# Nanobody substitutions against a Chloroflexota response regulator

Target, a response regulator from Chloroflexota: MSKIMIVDDDHTTVSLLQTLLELDGYDVIVVAKGTEVVNTAEQRTPDAILMDYHLADTDGVTVLKALRAHPTIAHTPVIITSGMDVSDEVMAAGADAFLVKPFEPGELPELFRQYIGE

Starting nanobody, numbered sequentially along the chain: EVQLVESGGGVVQPGGSLRLSCAASGFSLRNYNMYWYRQAAGIERELIASIRVGGNTYYVDSVKGRFTISRDNSENTMYLQMNSLRAEDTGLYYCAARQAIVIKSLSRRIKNYWGQGTLVTVSS

Computed backbone of the complex, before any changes:
Amino acid sequence: MSKIMIVDDDHTTVSLLQTLLELDGYDVIVVAKGTEVVNTAEQRTPDAILMDYHLADTDGVTVLKALRAHPTIAHTPVIITSGMDVSDEVMAAGADAFLVKPFEPGELPELFRQYIGE
Amino acid sequence: EVQLVESGGGVVQPGGSLRLSCAASGFSLRNYNMYWYRQAAGIERELIASIRVGGNTYYVDSVKGRFTISRDNSENTMYLQMNSLRAEDTGLYYCAARQAIVIKSLSRRIKNYWGQGTLVTVSS
Repeated sequence: MSKIMIVDDDHTTVSLLQTLLELDGYDVIVVAKGTEVVNTAEQRTPDAILMDYHLADTDGVTVLKALRAHPTIAHTPVIITSGMDVSDEVMAAGADAFLVKPFEPGELPELFRQYIGE
Repeated sequence: EVQLVESGGGVVQPGGSLRLSCAASGFSLRNYNMYWYRQAAGIERELIASIRVGGNTYYVDSVKGRFTISRDNSENTMYLQMNSLRAEDTGLYYCAARQAIVIKSLSRRIKNYWGQGTLVTVSS
């Protein structure tokens, strides 16, 4: 079962995304704090990460740089999402994609199939 | 017509070196993350190295320190410098490109291209 990590501190958004992804057959890992992402990804080995640029404890680019510096999880696809146009910064830091808010949550499972396959 | 074409494979003795190239035509590598995969006989294709649009690189442990991935956007080509080659490095080497993209609509498809592979044989 493919694992998707959602990094977002908005409980309402996370609950909706988790429900939709689980219905499509994904195992979902929820992380609310950016400072816990690297350790959780090391332990749980997600197949892809969707991460909010704006986190309460840090920013998504700081977390992304730490992921990209990690010896075993640096290859994991990371999609950064924000309502602000920070795409140049995000892509320069090593994101696979930048997803502009607002987006239709029901279409998200198909996006992840493109990164994980099948 | 969109293509990725690998070159530089061949037969080499253990301890030797090869440089693989992956030339893109029909699209610009500038907006693509690039990958090298290796497939040994009877084994699934494995990712061995990648280089992202922003320059971040990744290597699997078995090649770290021996292989170097690089890209030259002006030549529209990615490279893999392979040093200290071992018998276990024998296999078919593929390059791949996946679009690094700003997504404003989830209905858009992400472009993903593969080369046909170049054979590397390391034998004494």

All structures and outcomes here are computed rather than measured, with each effect judged by comparing predicted interfaces.

## N56->G

Binder N56, in CDR2, rests against target R68. Is the N56->G mutant predicted to bind better, worse or the same as the starting design, our first incumbent?

Result: Worse, so the incumbent stays. The mutant cannot be placed reliably on the target. Glycine may cost this design both a contact and some loop rigidity.

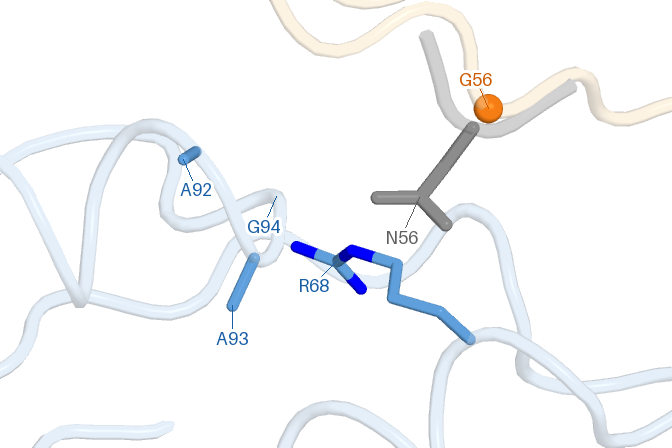
N56->G near target R68 and G94, with the old side chain gray, the new one orange and target residues blue. Dashes in these pictures mark polar contacts in a single prediction; the text counts only contacts that most of the models share.

## R52->K, G54->F, I103->Y, R109->H

In the binder's CDR2, R52 forms a salt bridge with target D96, and G54 grazes target M91 and A92. In CDR3, I103 nestles against target A97, L99 and L111, and R109 brushes target Q114. If only predicted improvements are worth making, does this mutant qualify?

Result: It doesn't; predicted binding drops sharply. No dependable binding mode emerges. A weakened salt bridge or crowding by the new rings could be responsible.

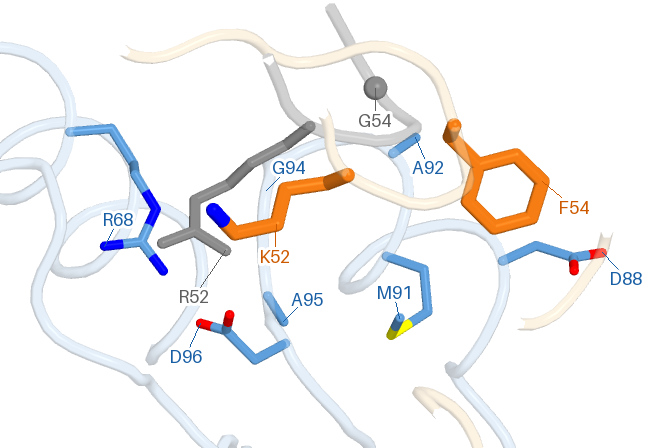
R52->K and G54->F near target R68, M91, A92 and D96.

## Q99->E

Binder Q99, in CDR3, makes only glancing contact with target D96. Would Q99->E be expected to raise or lower binding relative to the incumbent?

Result: Raise it, most likely, and Q99->E is carried forward. The glutamate only skims target D96 and Y115, so the contacts don't explain the gain.

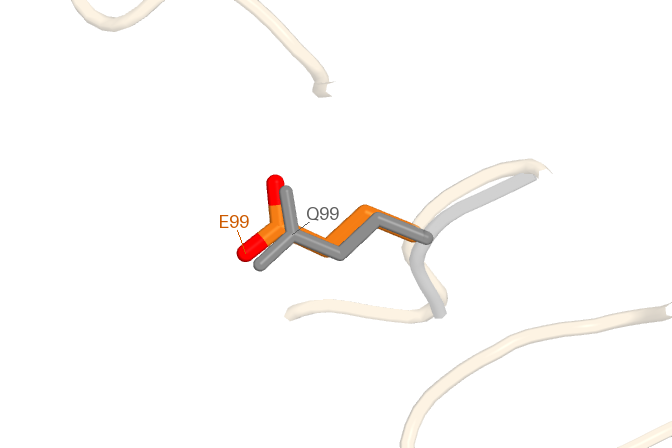
Q99->E, with no target residue near enough to draw.

## N33->H, R52->F, R98->L, L106->G

Binder N33, in CDR1, hydrogen-bonds to target D96, the salt-bridge partner of binder R52. In CDR3, R98 leans on target Y115, and L106 lies among target L99, F103, E107, L108 and L111. Is modelled binding better, worse or the same with these substitutions?

Result: Far worse, with no trustworthy placement. Losing polar partners for target D96 along with a well-packed leucine is a plausible cause, though the effects cannot be separated.

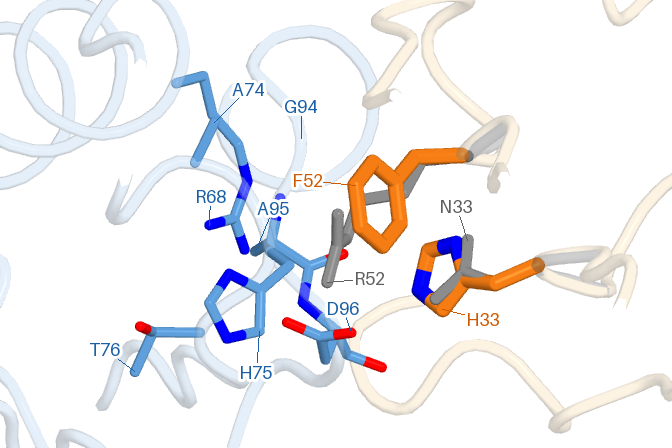
R52->F and N33->H, overlaid on the earlier design's pose, near target R68, H75 and D96.

## I110->Y

Binder I110, in CDR3, sits against target L111, Q114 and Y115, and its backbone hydrogen-bonds to that glutamine. Does I110->Y qualify as a predicted improvement?

Result: It doesn't; computed binding goes down. Tyrosine keeps the other contacts but loses target Y115, suggesting that a large, flat ring fits this helix surface less well than isoleucine.

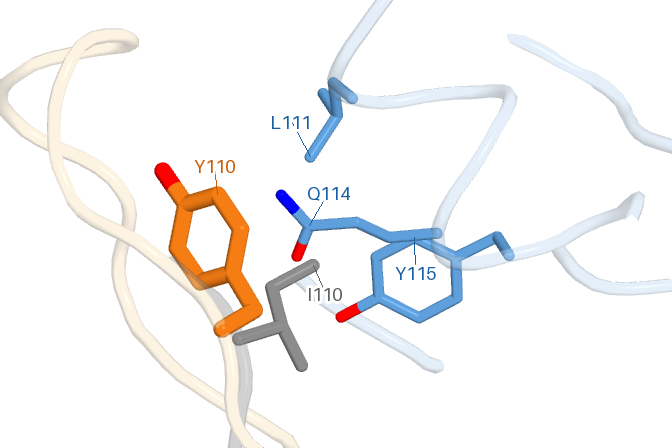
I110->Y beside target L111, Q114 and Y115.

## S107->P

Binder S107, in CDR3, hydrogen-bonds through its backbone to target E107. Should we expect S107->P to raise or lower binding?

Result: Raise it greatly, by prediction, making this the new incumbent. Proline has no backbone NH and rests against target E107 instead. Elsewhere, binder R98 gains a salt bridge to target D96, binder I101 a backbone hydrogen bond to the same residue, and binder V102 a contact with target S87. Proline may stiffen CDR3 in a shape that suits the target.

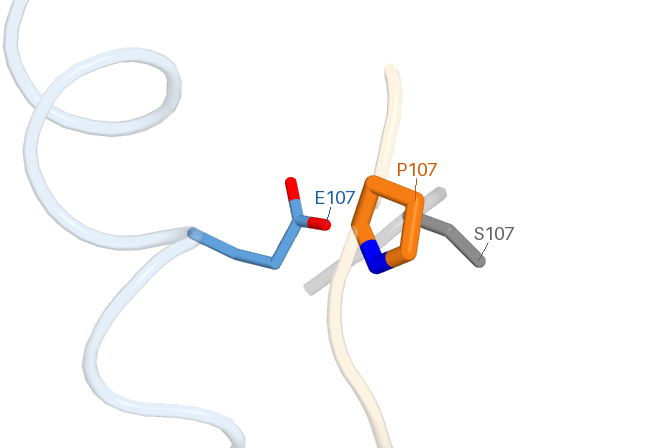
S107->P beside target E107.

## N33->Y, R52->H, N56->Q, R108->Y

Binder N33 and R52 engage target D96, binder N56 touches target R68, and the backbone of CDR3's R108 hydrogen-bonds to target Q114. Is this mutant predicted to be better, worse or the same?

Result: Worse. Binder H52 hydrogen-bonds to target R68 and the G94 backbone, while binder Y33 merely rests on target D96. Binder Q56 and Y108 preserve the old contacts. Losing a salt bridge and a hydrogen bond to the aspartate may outweigh the additions.

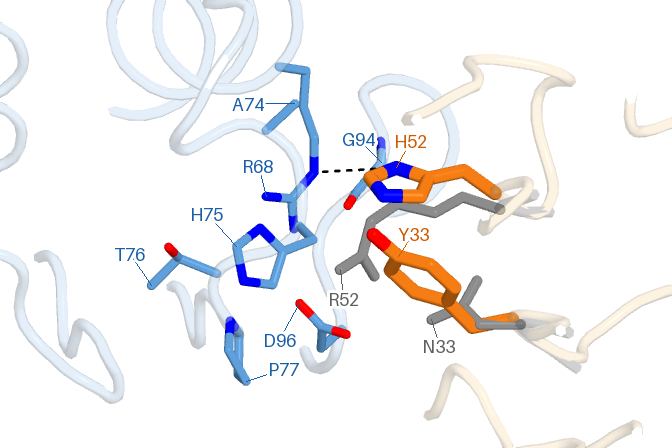
R52->H and N33->Y near target R68, G94 and D96.

## K104->R

Binder K104, in CDR3, just reaches target V100. On a budget reserved for predicted gains, does K104->R qualify?

Result: It doesn't; modelled binding is about flat, and lysine stays. Arginine keeps the positive charge and only grazes target D85 and V100, which probably adds little.

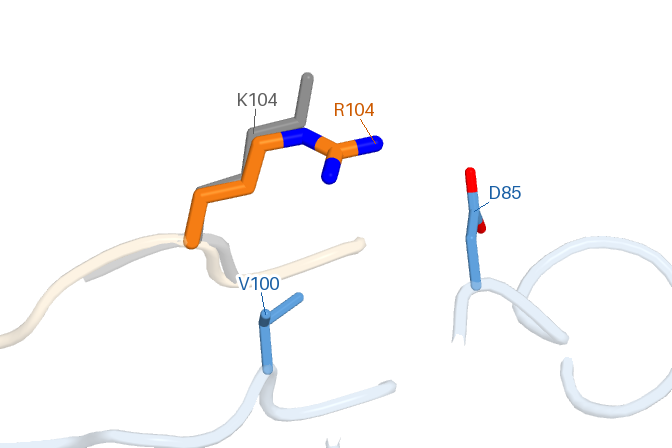
K104->R near target D85 and V100.

## N33->H, V102->M, K104->L, I110->S

Binder N33 hydrogen-bonds to target D96. In CDR3, V102 lies against target S87 and F98, K104 brushes target V100, and I110 covers target L111, Q114 and Y115. Would these substitutions be expected to raise or lower binding?

Result: Lower it, most likely by a lot. The complex no longer has a convincing arrangement. Serine's small, polar side chain is one suspect, but no substitution is tested alone.

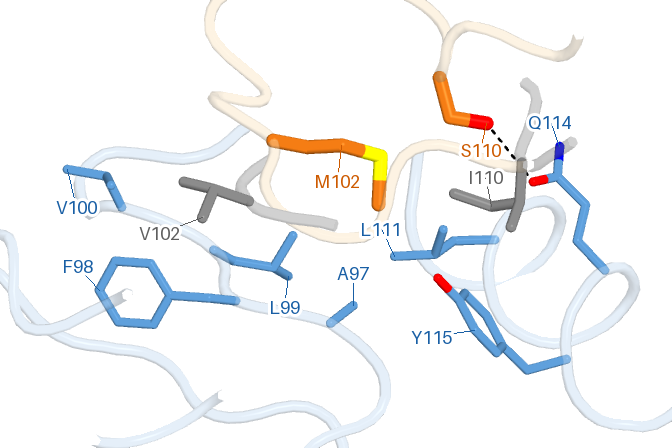
V102->M and I110->S near target F98, L111, Q114 and Y115.

## Y58->N

Binder Y58, in CDR2, lies across target A74 and H75. Is predicted binding better, worse or the same with Y58->N?

Result: About the same, so tyrosine stays. Asparagine retains both contacts and hydrogen-bonds to the target R68 backbone, while binder N33 and I101 lose their hydrogen bonds to target D96. The gain and losses may cancel.

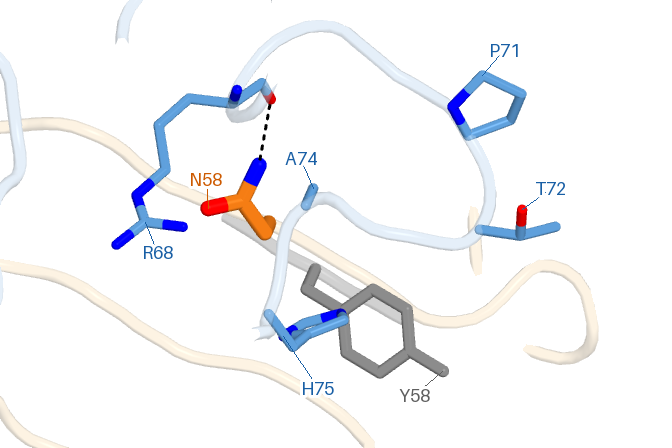
Y58->N near target R68, A74 and H75.

## R98->N, I103->L, R108->E, I110->V

In the binder's CDR3, R98 pairs with target D96, I103 fits against target A97, L99 and L111, and R108 and I110 hold the target helix around Q114. Does this mutant make the cut as a predicted gain?

Result: It doesn't; computed binding falls steeply, and the binder's position becomes uncertain. Removing the salt bridge could matter, as could reshaping two hydrophobic side chains.

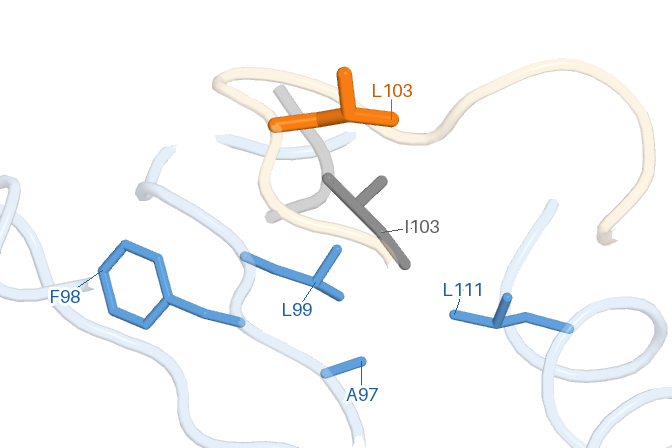
I103->L beside target A97, F98, L99 and L111.

## K104->H, L106->V, R109->L, I110->T

Binder K104 and R109 lightly touch target V100 and Q114, respectively. Binder L106 contacts target L99, F103, E107 and L111, and binder I110 contacts target L111, Q114 and Y115. Is binding expected to rise or fall?

Result: Fall, most likely a long way. Binder H104 and L109 make closer contact, but V106 trades the leucine's partners for target E104. Binder T110 adds a hydrogen bond to target Q114 yet loses target L111, and binder R98 loses its salt bridge. New contacts at the edge seem unable to replace central hydrophobic packing.

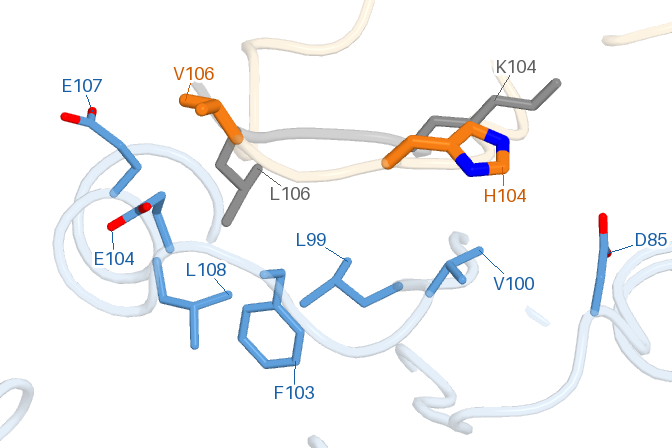
L106->V and K104->H near target L99, V100, F103 and E104.

## I110->Q

Binder I110 offers a branched hydrocarbon to target L111, Q114 and Y115. Is the I110->Q mutant modelled as better, worse or the same?

Result: Far worse, and it finds no reliable fit. A polar amide probably covers the target's leucine and aromatic ring poorly.

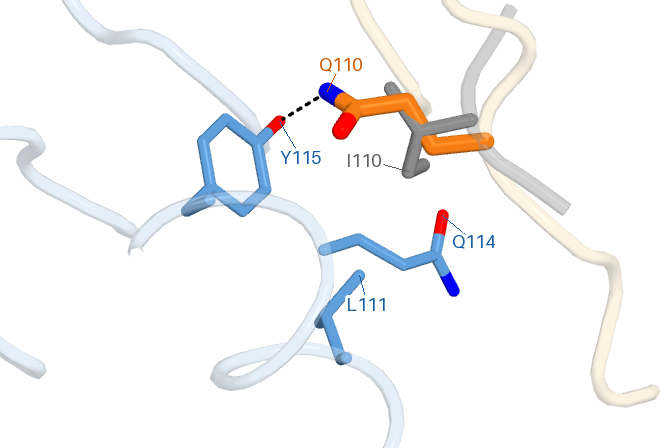
I110->Q beside target L111, Q114 and Y115.

## I110->R

Here binder I110, next to target L111, Q114 and Y115, becomes long and positively charged. Does I110->R qualify as a computed improvement?

Result: It doesn't; predicted binding plunges, leaving no credible placement. Together with the tyrosine and glutamine mutants, this suggests that the site prefers a compact, nonpolar side chain.

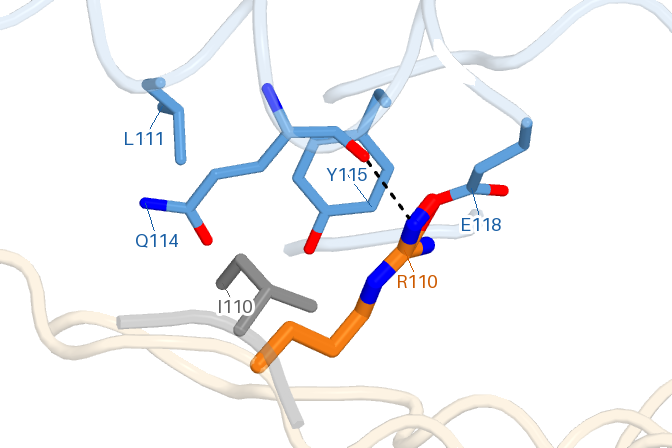
I110->R near target L111, Q114, Y115 and E118.

## Y35->H

Binder Y35, in CDR1, has only faint contact with target D96. Would Y35->H be expected to raise or lower binding?

Result: Lower it severely, by prediction. Histidine makes no consistent target contact, and binder R98 and I101 lose their salt bridge and backbone hydrogen bond to target D96. Tyrosine may help hold CDR3 in position.

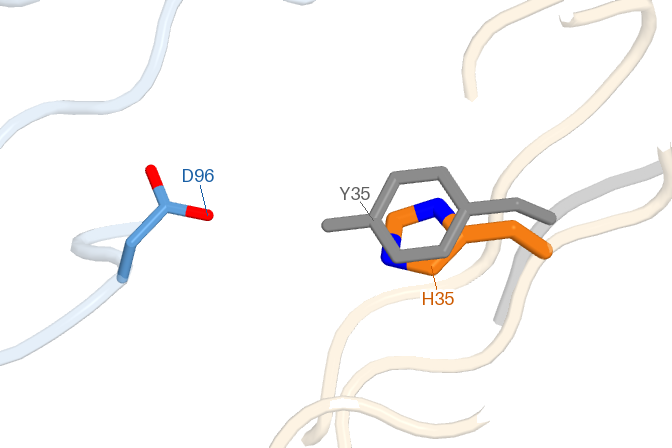
Y35->H near target D96.

## A100->K

Binder A100, in CDR3, is just within reach of target M91, A95 and D96. Is A100->K predicted to bind better, worse or the same?

Result: Far worse, with no settled binding mode. A long, charged lysine may not fit where alanine's methyl group does.

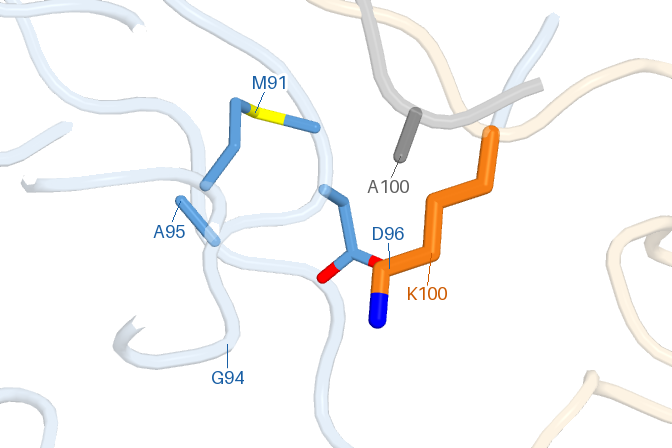
A100->K near target M91, A95 and D96.

## G54->E, N56->G, K104->R, N112->S

In the binder's CDR2, G54 grazes target A92 and N56 rests on target R68. In CDR3, K104 brushes target V100, while N112 has no regular target partner. Does this mutant qualify as a predicted improvement?

Result: It qualifies; modelled binding goes up, and all four substitutions are kept. Binder E54 settles against target A92 and G94, and binder R104 still skims target V100. Binder G56 and S112 make no lasting contact, and binder R52 loses its hydrogen bond to the target H75 backbone.

The glutamate's packing may help, but it cannot be credited separately. N56->G fares worse alone in the starting design, so its cost is either outweighed here or dependent on its surroundings.

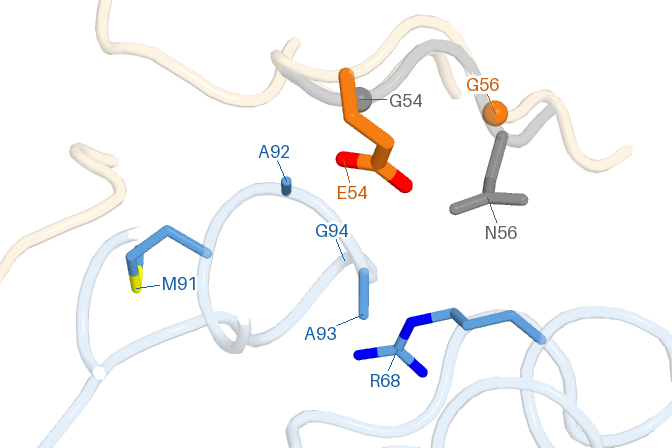
G54->E and N56->G near target R68, A92 and G94.

## The best design

The final incumbent carries G54->E, N56->G, Q99->E, K104->R, S107->P and N112->S. Its interface is confidently modelled, and it is predicted to bind far better than the starting nanobody.

Final sequence: EVQLVESGGGVVQPGGSLRLSCAASGFSLRNYNMYWYRQAAGIERELIASIRVEGGTYYVDSVKGRFTISRDNSENTMYLQMNSLRAEDTGLYYCAAREAIVIRSLPRRIKSYWGQGTLVTVSS

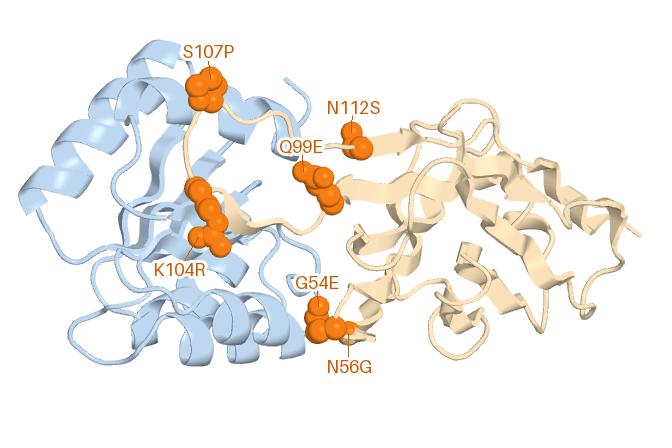
The final complex, with the target pale blue, the binder pale orange and side chains that differ from the start as orange spheres.

## What does this target want from a binder?

The predictions favor a CDR3 that pairs with the target's strand, using the backbones of binder I101 and I103 to hydrogen-bond with target D96, F98 and V100. Alongside it, binder V102, I103, L106 and I110 cover a largely hydrophobic surface that includes target F98, L99, F103, L111 and Y115. The case for branched, nonpolar side chains is clearest at binder 110, where aromatic, polar and charged replacements each lose on their own. The other three change only in combinations.

Around target D96, the predictions favor arginines at binder 52 and 98, both forming salt bridges, though neither is tested alone. Loop shape appears to matter too: proline at binder 107 brings a large predicted gain, and binder Y35 and the small A100 are worth keeping despite their faint contacts. Glutamate at binder 99 is favored for reasons the contacts leave open.

There is more freedom at binder 58, which accepts tyrosine or asparagine, and at 104, which accepts lysine or arginine. The predictions argue against shrinking the hydrophobic anchors or making them polar, placing lysine at binder 100 or histidine at 35, and stripping target D96 of its charged partners.